User: What surface does this nanobody cover on its target, a YokE-like PH domain-containing protein from Enterococcaceae?

Target: MNEKQLRNKIKNEVGVDLFTGLLKTVAPNISENDYIVSAFDCQHNTTKGSDLALVVATDTKILIATDRFFKKNDLQIINKSQITDMYTADSLFKKHLIIRTNNRTFKIVKIKQNKQLANLISAF

Starting binder: QVQLVESGGGLVQAGGSLRLSCAASGRTSSILAVGWFRQAPGKERESVAAILWRDGTAHYADSVKGRFTISRDNSKNTVYLQMNSLKPEDTAVYYCAAATGGYSSKAEYYNYWGQGTQVTVSS

Predicted starting complex, target first:
């Protein structure tokens, strides 16, 4: 779907109105048949720093889009079956979300919609 | 409609500093983000830094991290770019731009553009 369709779908299904340009990066990977369980603005923390990010979770997968300055945006798609652990930790930057898979750990920080984080944890 | 006016450009020696200002007027309540962009002769325009209007979250290109700081004066609808440790490679016309329909580091989200201010860094 496109950016505006995804924004409306998120608003209708989880009640949050997001204006991030990362909706354009995520939207091609969402179909009308997907059921959105959470979506929130955040930052993706890596060894190279922290960039603006958008998390969109369906009942079957988590999509993490990252705004790469001067580069094509990044998109990571994590199927529910790939997740070996998922939890939150408190920090000076509020709550962190940690997602572990067999071969990678994702660290999500500066989460803007705390209810949406709780929805994500509850669904997975 | 949003109007943007840059100021503060000039000639500076390598290692020096400049502070650019971007004064916003008009329907400033519609602004979601303000970005600084630059274009050197014969090169594509590139993003330098952006600030989200409501919460002040700032982002930077790798080439300027640690040297440049973007900030906002909420009382004056003014965005600043403090440029320290300037290099000849920073020589460009600097533009401020405002995004109203969505926010991103990508220029395509910026609907309103200033006229530009020249920054020249001599060796």
């Amino acid at each position: 779907m496109n950016e505006k369709q995804l924004r409306n779908k998120i608003k209708n299904e989880v009640g949050v109105d997001l204006f991030t340009g990362l909706l354009k990066t995520v939207a091609p990977n969402i179909s009308e048949n997907d059921y959105i369980v959470s979506a929130f603005d955040c930052q993706h923390n890596t060894t190279k720093g922290s960039d603006l990010a958008l998390v969109v979770a369906t009942d079957t997968k988590i999509l993490i889009a990252t705004d790469r300055f001067f580069k094509k945006n990044d998109l990571q798609i994590i199927n529910k079956s790939q997740i070996t652990d998922m939890y939150t930790a408190d920090s000076l930057f509020k709550k962190h979300l940690i997602i572990r898979t067999n071969n990678r750990t994702f660290k999500i920080v500066k989460i803007k919609q705390n209810k949406q984080l709780a929805n994500l944890i509850s669904a997975f | 409609q949003v109007q943007l006016v840059e100021s503060g450009g000039g000639l500076v020696q390598a290692g020096g500093s400049l502070r650019l200002s971007c004064a916003a007027s008009g329907r400033t309540s519609s602004i979601l983000a303000v970005g600084w962009f630059r274009q050197a002769p014969g090169k594509e325009r590139e993003s330098v830094a952006a600030i989200l209007w409501r919460d002040g979250t700032a982002h930077y290109a790798d080439s300027v991290k640690g040297r440049f700081t973007i900030s906002r004066d909420n009382s004056k609808n003014t965005v600043y770019l403090q440029m320290n440790s300037l290099k000849p490679e920073d020589t460009a016309v600097y533009y401020c731009a405002a995004a109203t329909g969505g926010y991103s580091s990508k220029a395509e989200y910026y609907n309103y553009w200033g006229q530009g201010t020249q920054v020249t860094v001599s060796s």

Expert: It covers several target loops and the neighbouring strands and helices. The binder's CDR3 lies along target F19 to G21 and reaches the loop from D67 to N73, whose F69 and F70 rest against the binder's framework. CDR2 meets target L52 and K112. Numbering is sequential along each chain, with no antibody scheme. All structures and binding outcomes here are computed estimates, and none has been measured.

User: Binder H59, in CDR2, rests against target L52. Assume H59L is introduced. Is binding predicted to drop?

Expert: No, it is predicted to rise, and this candidate becomes the baseline. Leucine touches both target L52 and F69, and binder S104 gains a hydrogen bond to target D67. A nonpolar side chain probably suits this greasy patch better than histidine.

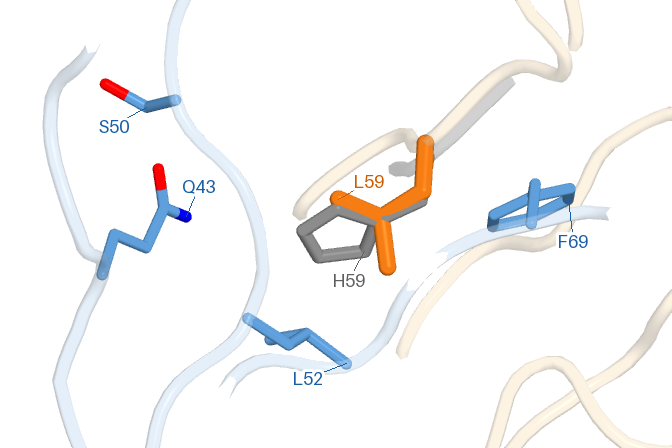
H59L is shown with the old side chain in gray, the new in orange, and target Q43, S50, L52 and F69 in blue. Throughout, dashed lines are the polar contacts of just the one model drawn; a bond that most other predictions lack is treated as absent in the text.

User: With leucine now against target L52 and F69, does L59Y retain less affinity than the baseline?

Expert: No, predicted affinity is about the same, so leucine stays. Tyrosine keeps both contacts, suggesting that either side chain can cover the patch. Changes elsewhere are mixed: binder K65 gains a salt bridge to target D51, for example, but binder D62 comes close to that same acid.

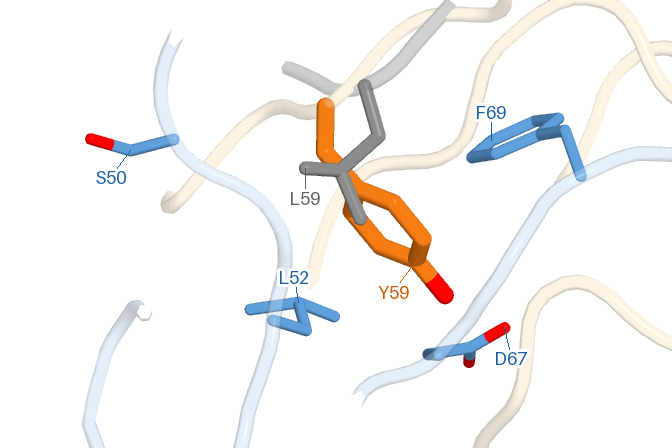
L59Y is shown beside target S50, L52, D67 and F69.

User: Binder Y103, in CDR3, pairs its backbone with target F19 and G21, lies against F19, T20 and L52, and hydrogen-bonds to D41. How does Y103W affect the bound state?

Expert: It is predicted to be strongly destabilised. No reliable pose emerges, but the broad, rigid indole may fit poorly here.

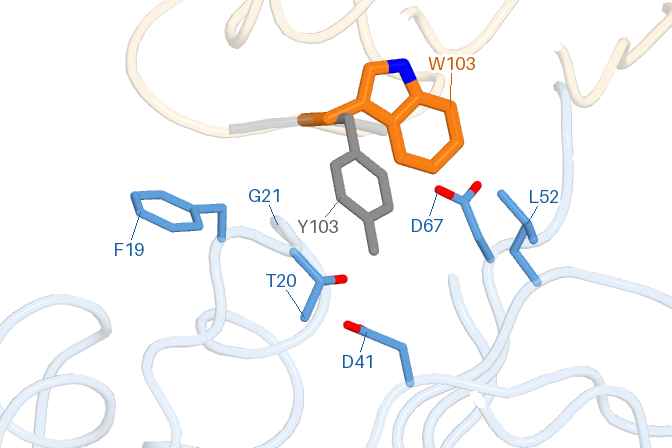
Y103W is shown among target F19, T20, G21, D41 and L52.

User: Does Y103S, replacing that same tyrosine, hurt binding?

Expert: Yes, predicted binding weakens. Serine keeps the backbone hydrogen bonds to target F19 and G21 but loses the side-chain contacts, probably because it is too short to cover F19 or reach D41.

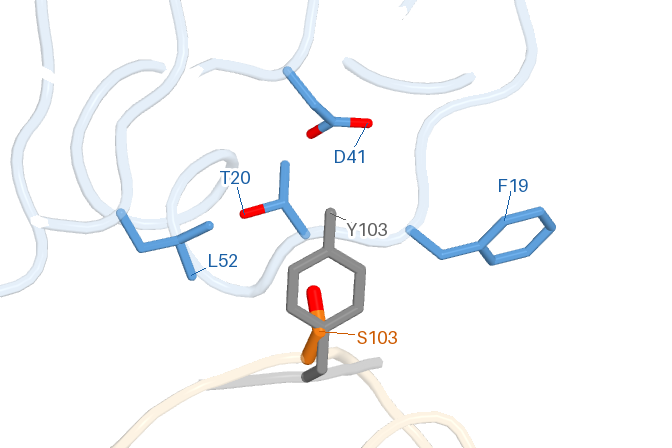
Y103S is shown with target F19, T20, D41 and L52.

User: In CDR2, binder A50 grazes target F69, while L59 contacts target L52 and F69. Would A50P with L59N improve on the baseline?

Expert: No, it is a large predicted setback, with no dependable pose. Proline may distort the backbone and asparagine may be too polar for the patch, but their effects cannot be separated.

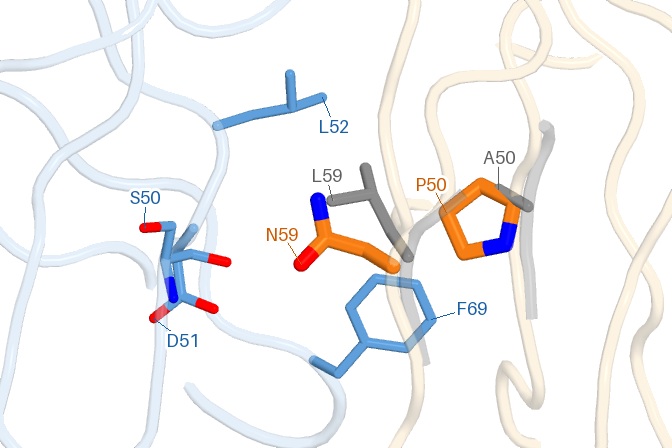
A50P and L59N are laid onto the earlier design's pose, beside target S50, D51, L52 and F69.

User: Binder K106, in CDR3, forms a salt bridge with target D67 and hydrogen-bonds to N73 and the backbones of R68 and K71. With K106G, is binding predicted to drop?

Expert: Yes, sharply, and the binder cannot be placed with confidence. Glycine removes the amino group that probably anchors this target loop.

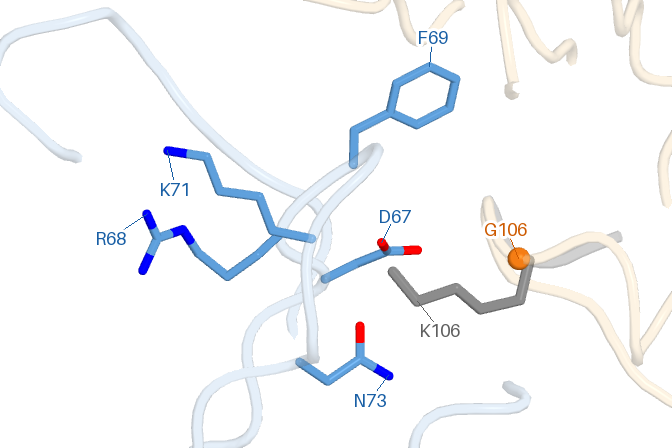
K106G is shown against target D67, R68, F69, K71 and N73.

User: In CDR2, the binder's L52 brushes the target's own L52, and binder T57 skims target Q43 and K112. Does a candidate with L52F and T57A retain less affinity?

Expert: Yes, it is predicted to retain far less, and its pose is uncertain. Such light contacts do not explain the loss, and neither replacement can be blamed alone.

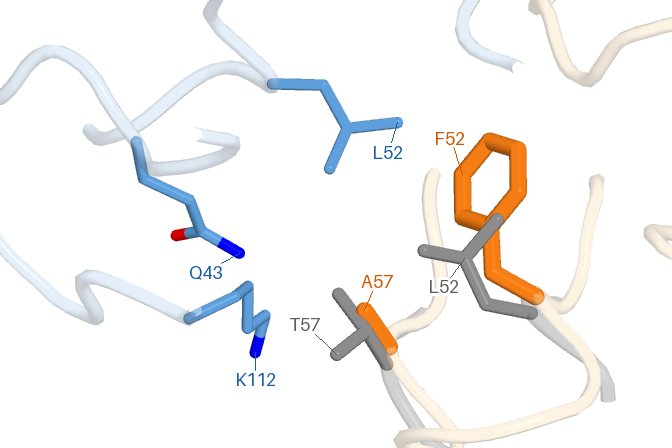
Binder L52F and T57A are shown near target Q43, L52 and K112.

User: Binder Y109, in CDR3, lies against target E3 and G21, hydrogen-bonding to E3 and the G21 backbone. What does Y109D do to the bound state?

Expert: The modelled complex is destabilised. Aspartate trades those contacts for a salt bridge with target K24, and binder S104 loses its bond to target D67. The charge pair apparently cannot make up for tyrosine's packing and hydrogen bonds.

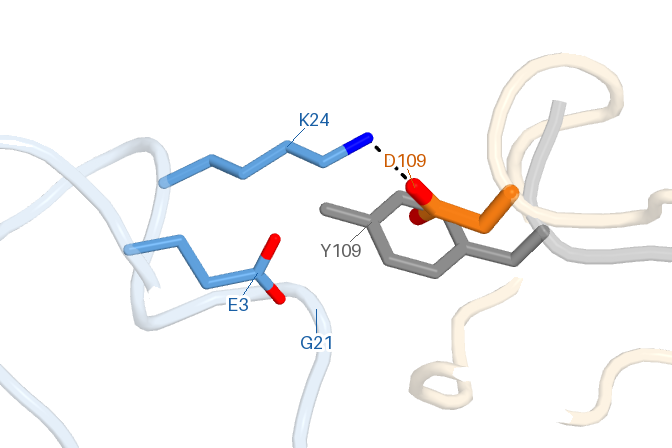
Y109D is shown beside target E3, G21 and K24.

User: Y103V with Y109R replaces both the tyrosine by target F19 and D41 and the one by E3 and G21. Does that hurt binding?

Expert: Yes, predicted binding suffers badly, and no convincing pose remains. Losing both sets of tyrosine contacts is a plausible cause, though each replacement's share is unclear.

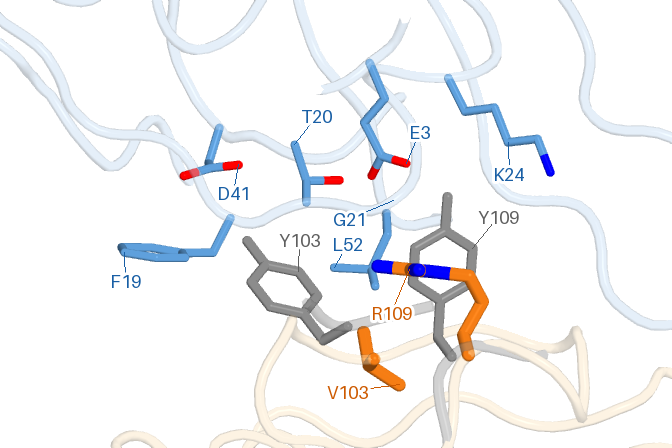
Y103V and Y109R are laid onto the earlier design's pose, near target E3, F19, G21 and D41.

User: Binder A50 only grazes target F69, and G101 in CDR3 hardly meets target F19. Would adopting A50M with G101A be an improvement?

Expert: Yes, a large predicted one, and both join H59L in the baseline. Methionine settles against target F69, while alanine only brushes target R7 and F19. Methionine may fill a gap and alanine may stiffen CDR3, but neither is tested alone.

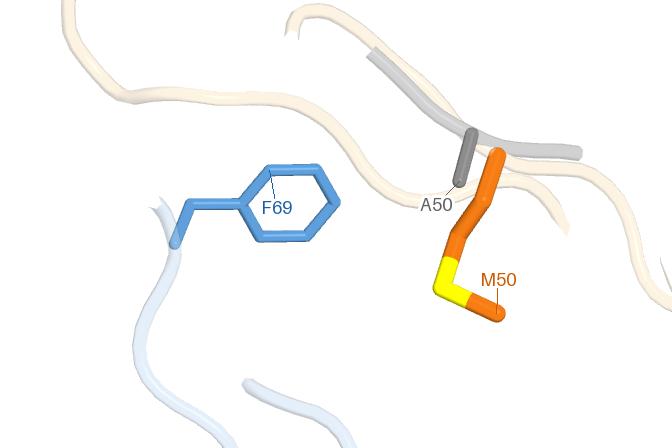
A50M is shown next to target F69.

User: Binder Y103 still contacts target F19, T20, G21, L52 and D41. Suppose Y103R is introduced. Is binding predicted to fall?

Expert: No, it is predicted to rise, and Y103R joins the baseline. Arginine keeps the backbone pairing and the packing against target F19, adds a hydrogen bond to the F19 backbone, and forms a salt bridge with D41. Its slender, positively charged side chain probably suits that acid well enough to offset binder S104 losing its hydrogen bond, and K106 its salt bridge, to target D67.

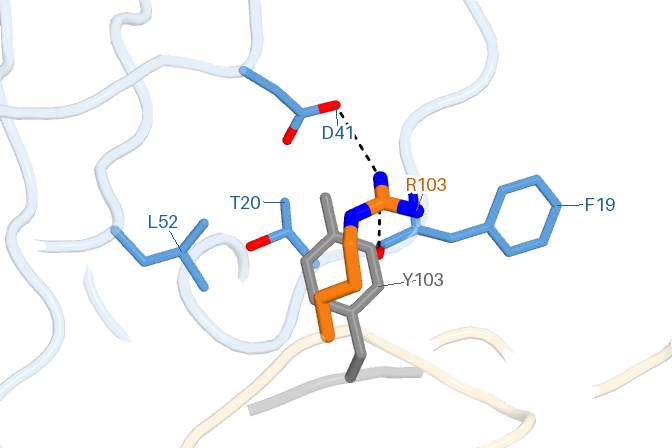
Y103R is shown with target F19, T20, D41 and L52.

User: Binder L32, in CDR1, skims target F19. Binder S105, in CDR3, touches target F69 and hydrogen-bonds to D67 through both backbone and side chain. Does L32Y with S105V retain less affinity?

Expert: Yes, far less is expected, and there is no trustworthy pose. Valine lacks serine's hydroxyl and tyrosine may crowd target F19, so either could contribute.

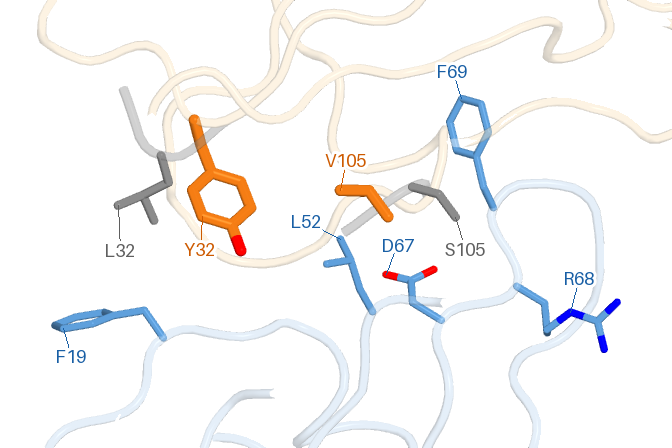
L32Y and S105V are shown near target F19, L52, D67 and F69.

User: How would you characterise the impact of S105G alone, at that serine beside target D67 and F69?

Expert: The bound state is predicted to be less stable. Glycine keeps the backbone bond to target D67 but loses the hydroxyl's bond and the F69 packing. Those losses seem to outweigh new salt bridges from binder D62 and K65 to target K71 and D51, respectively.

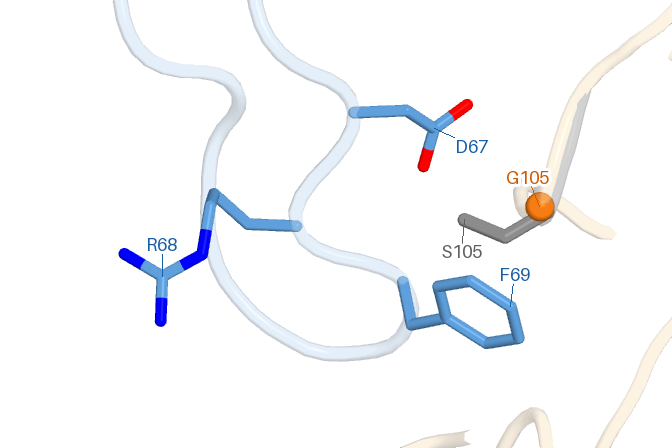
S105G is shown beside target D67, R68 and F69.

User: Binder K106 now holds target N73 and the backbones of R68 and K71. Does K106S hurt binding?

Expert: Yes, the predicted loss is large. Serine makes no lasting target contact, and binder Y109 loses its bond to the target G21 backbone. Since this baseline already lacks the salt bridge to target D67, lysine's reach and hydrogen bonds appear to be what matter.

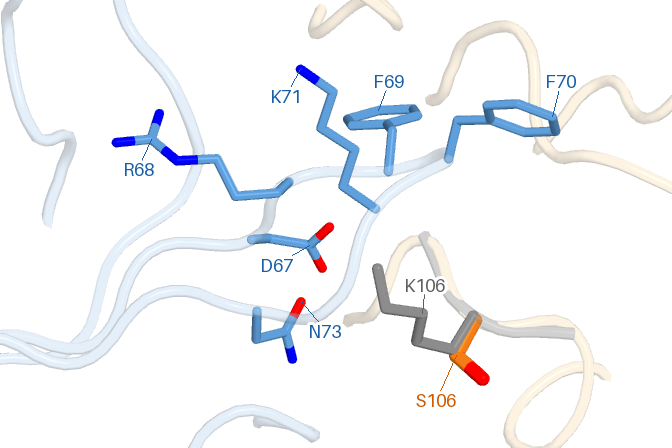
K106S is shown against target D67 to K71 and N73.

User: Binder L32 lightly touches target F19, and D55 in CDR2 forms a salt bridge with target K112. Would switching to L32S with D55G improve the binder?

Expert: No, it is a major predicted setback. Neither new residue keeps a steady hold on the target, although binder K106 regains its salt bridge with target D67. The lost pairing with target K112 may matter, but L32S could also contribute.

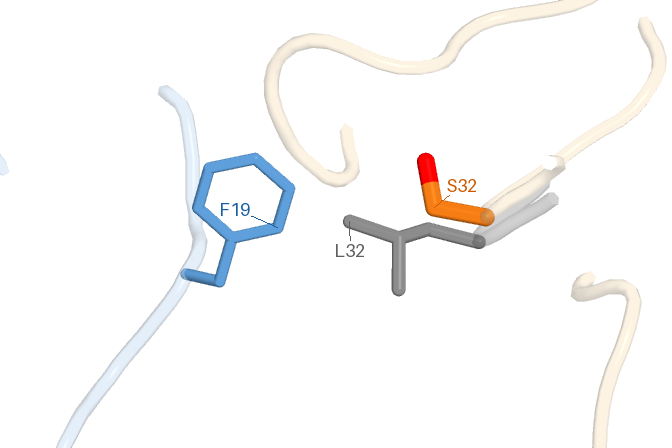
L32S is shown near target F19.

User: Binder Y109 still packs and hydrogen-bonds at target E3 and G21. Assume Y109R is made alone. Is binding predicted to drop?

Expert: Yes, steeply. Arginine forms a salt bridge with target E3 but gives up the G21 contacts, and binder E108 loses its salt bridge with target K24. Contacts gained at target F70 and D67 do not rescue it. As with aspartate, a charge pair seems a poor substitute for tyrosine's fit.

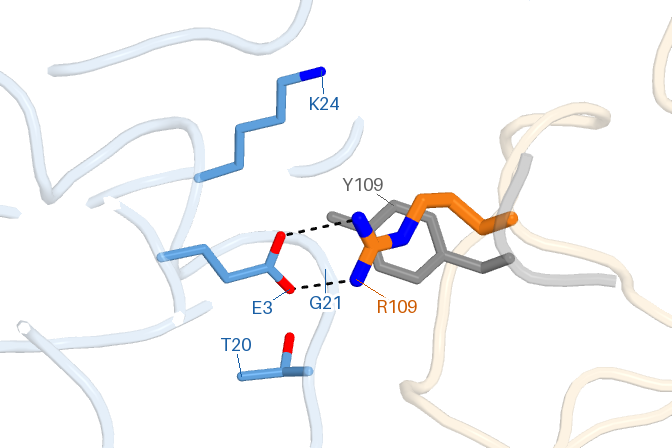
Y109R is shown beside target E3, T20, G21 and K24.

User: Which design comes out best, and what does this target want from a binder?

Expert: The best carries A50M, H59L, G101A and Y103R. It is predicted to bind far better than the start, with a confidently modelled interface.

Final binder: QVQLVESGGGLVQAGGSLRLSCAASGRTSSILAVGWFRQAPGKERESVAMILWRDGTALYADSVKGRFTISRDNSKNTVYLQMNSLKPEDTAVYYCAAATAGRSSKAEYYNYWGQGTQVTVSS

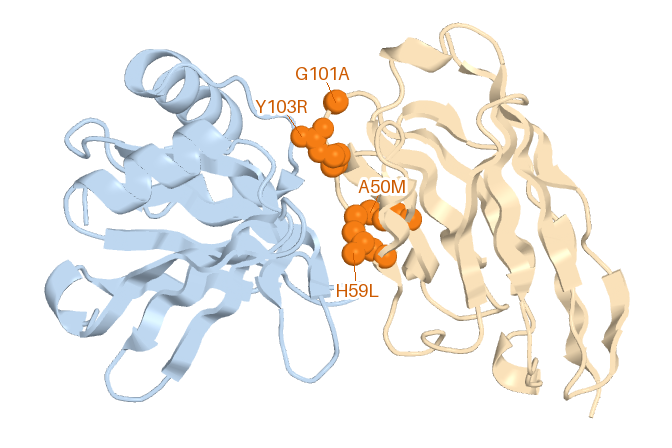
The whole final complex is shown with the target in pale blue, the binder in pale orange, and side chains that differ from the start as orange spheres.

The predictions favor nonpolar cover for target L52 and F69, from leucine or tyrosine at binder position 59. They also favor methionine at 50 with alanine at 101, though only the pair is assessed.

The binder's CDR3 carries most of the polar interface. Position 103 does best with arginine, which lies against target F19 and reaches D41. Serine is favored at 105 for target D67, lysine at 106 for the target loop from R68 to N73, and tyrosine at 109 for target E3 and G21. Binder D55 and E108 keep their salt bridges to target K112 and K24, though neither is tested alone.

The predictions argue against tryptophan or serine at binder position 103, glycine at 105, a short side chain at 106, and aspartate or arginine at 109. A new salt bridge appears to help when the residue also keeps its main packing and backbone hydrogen bonds.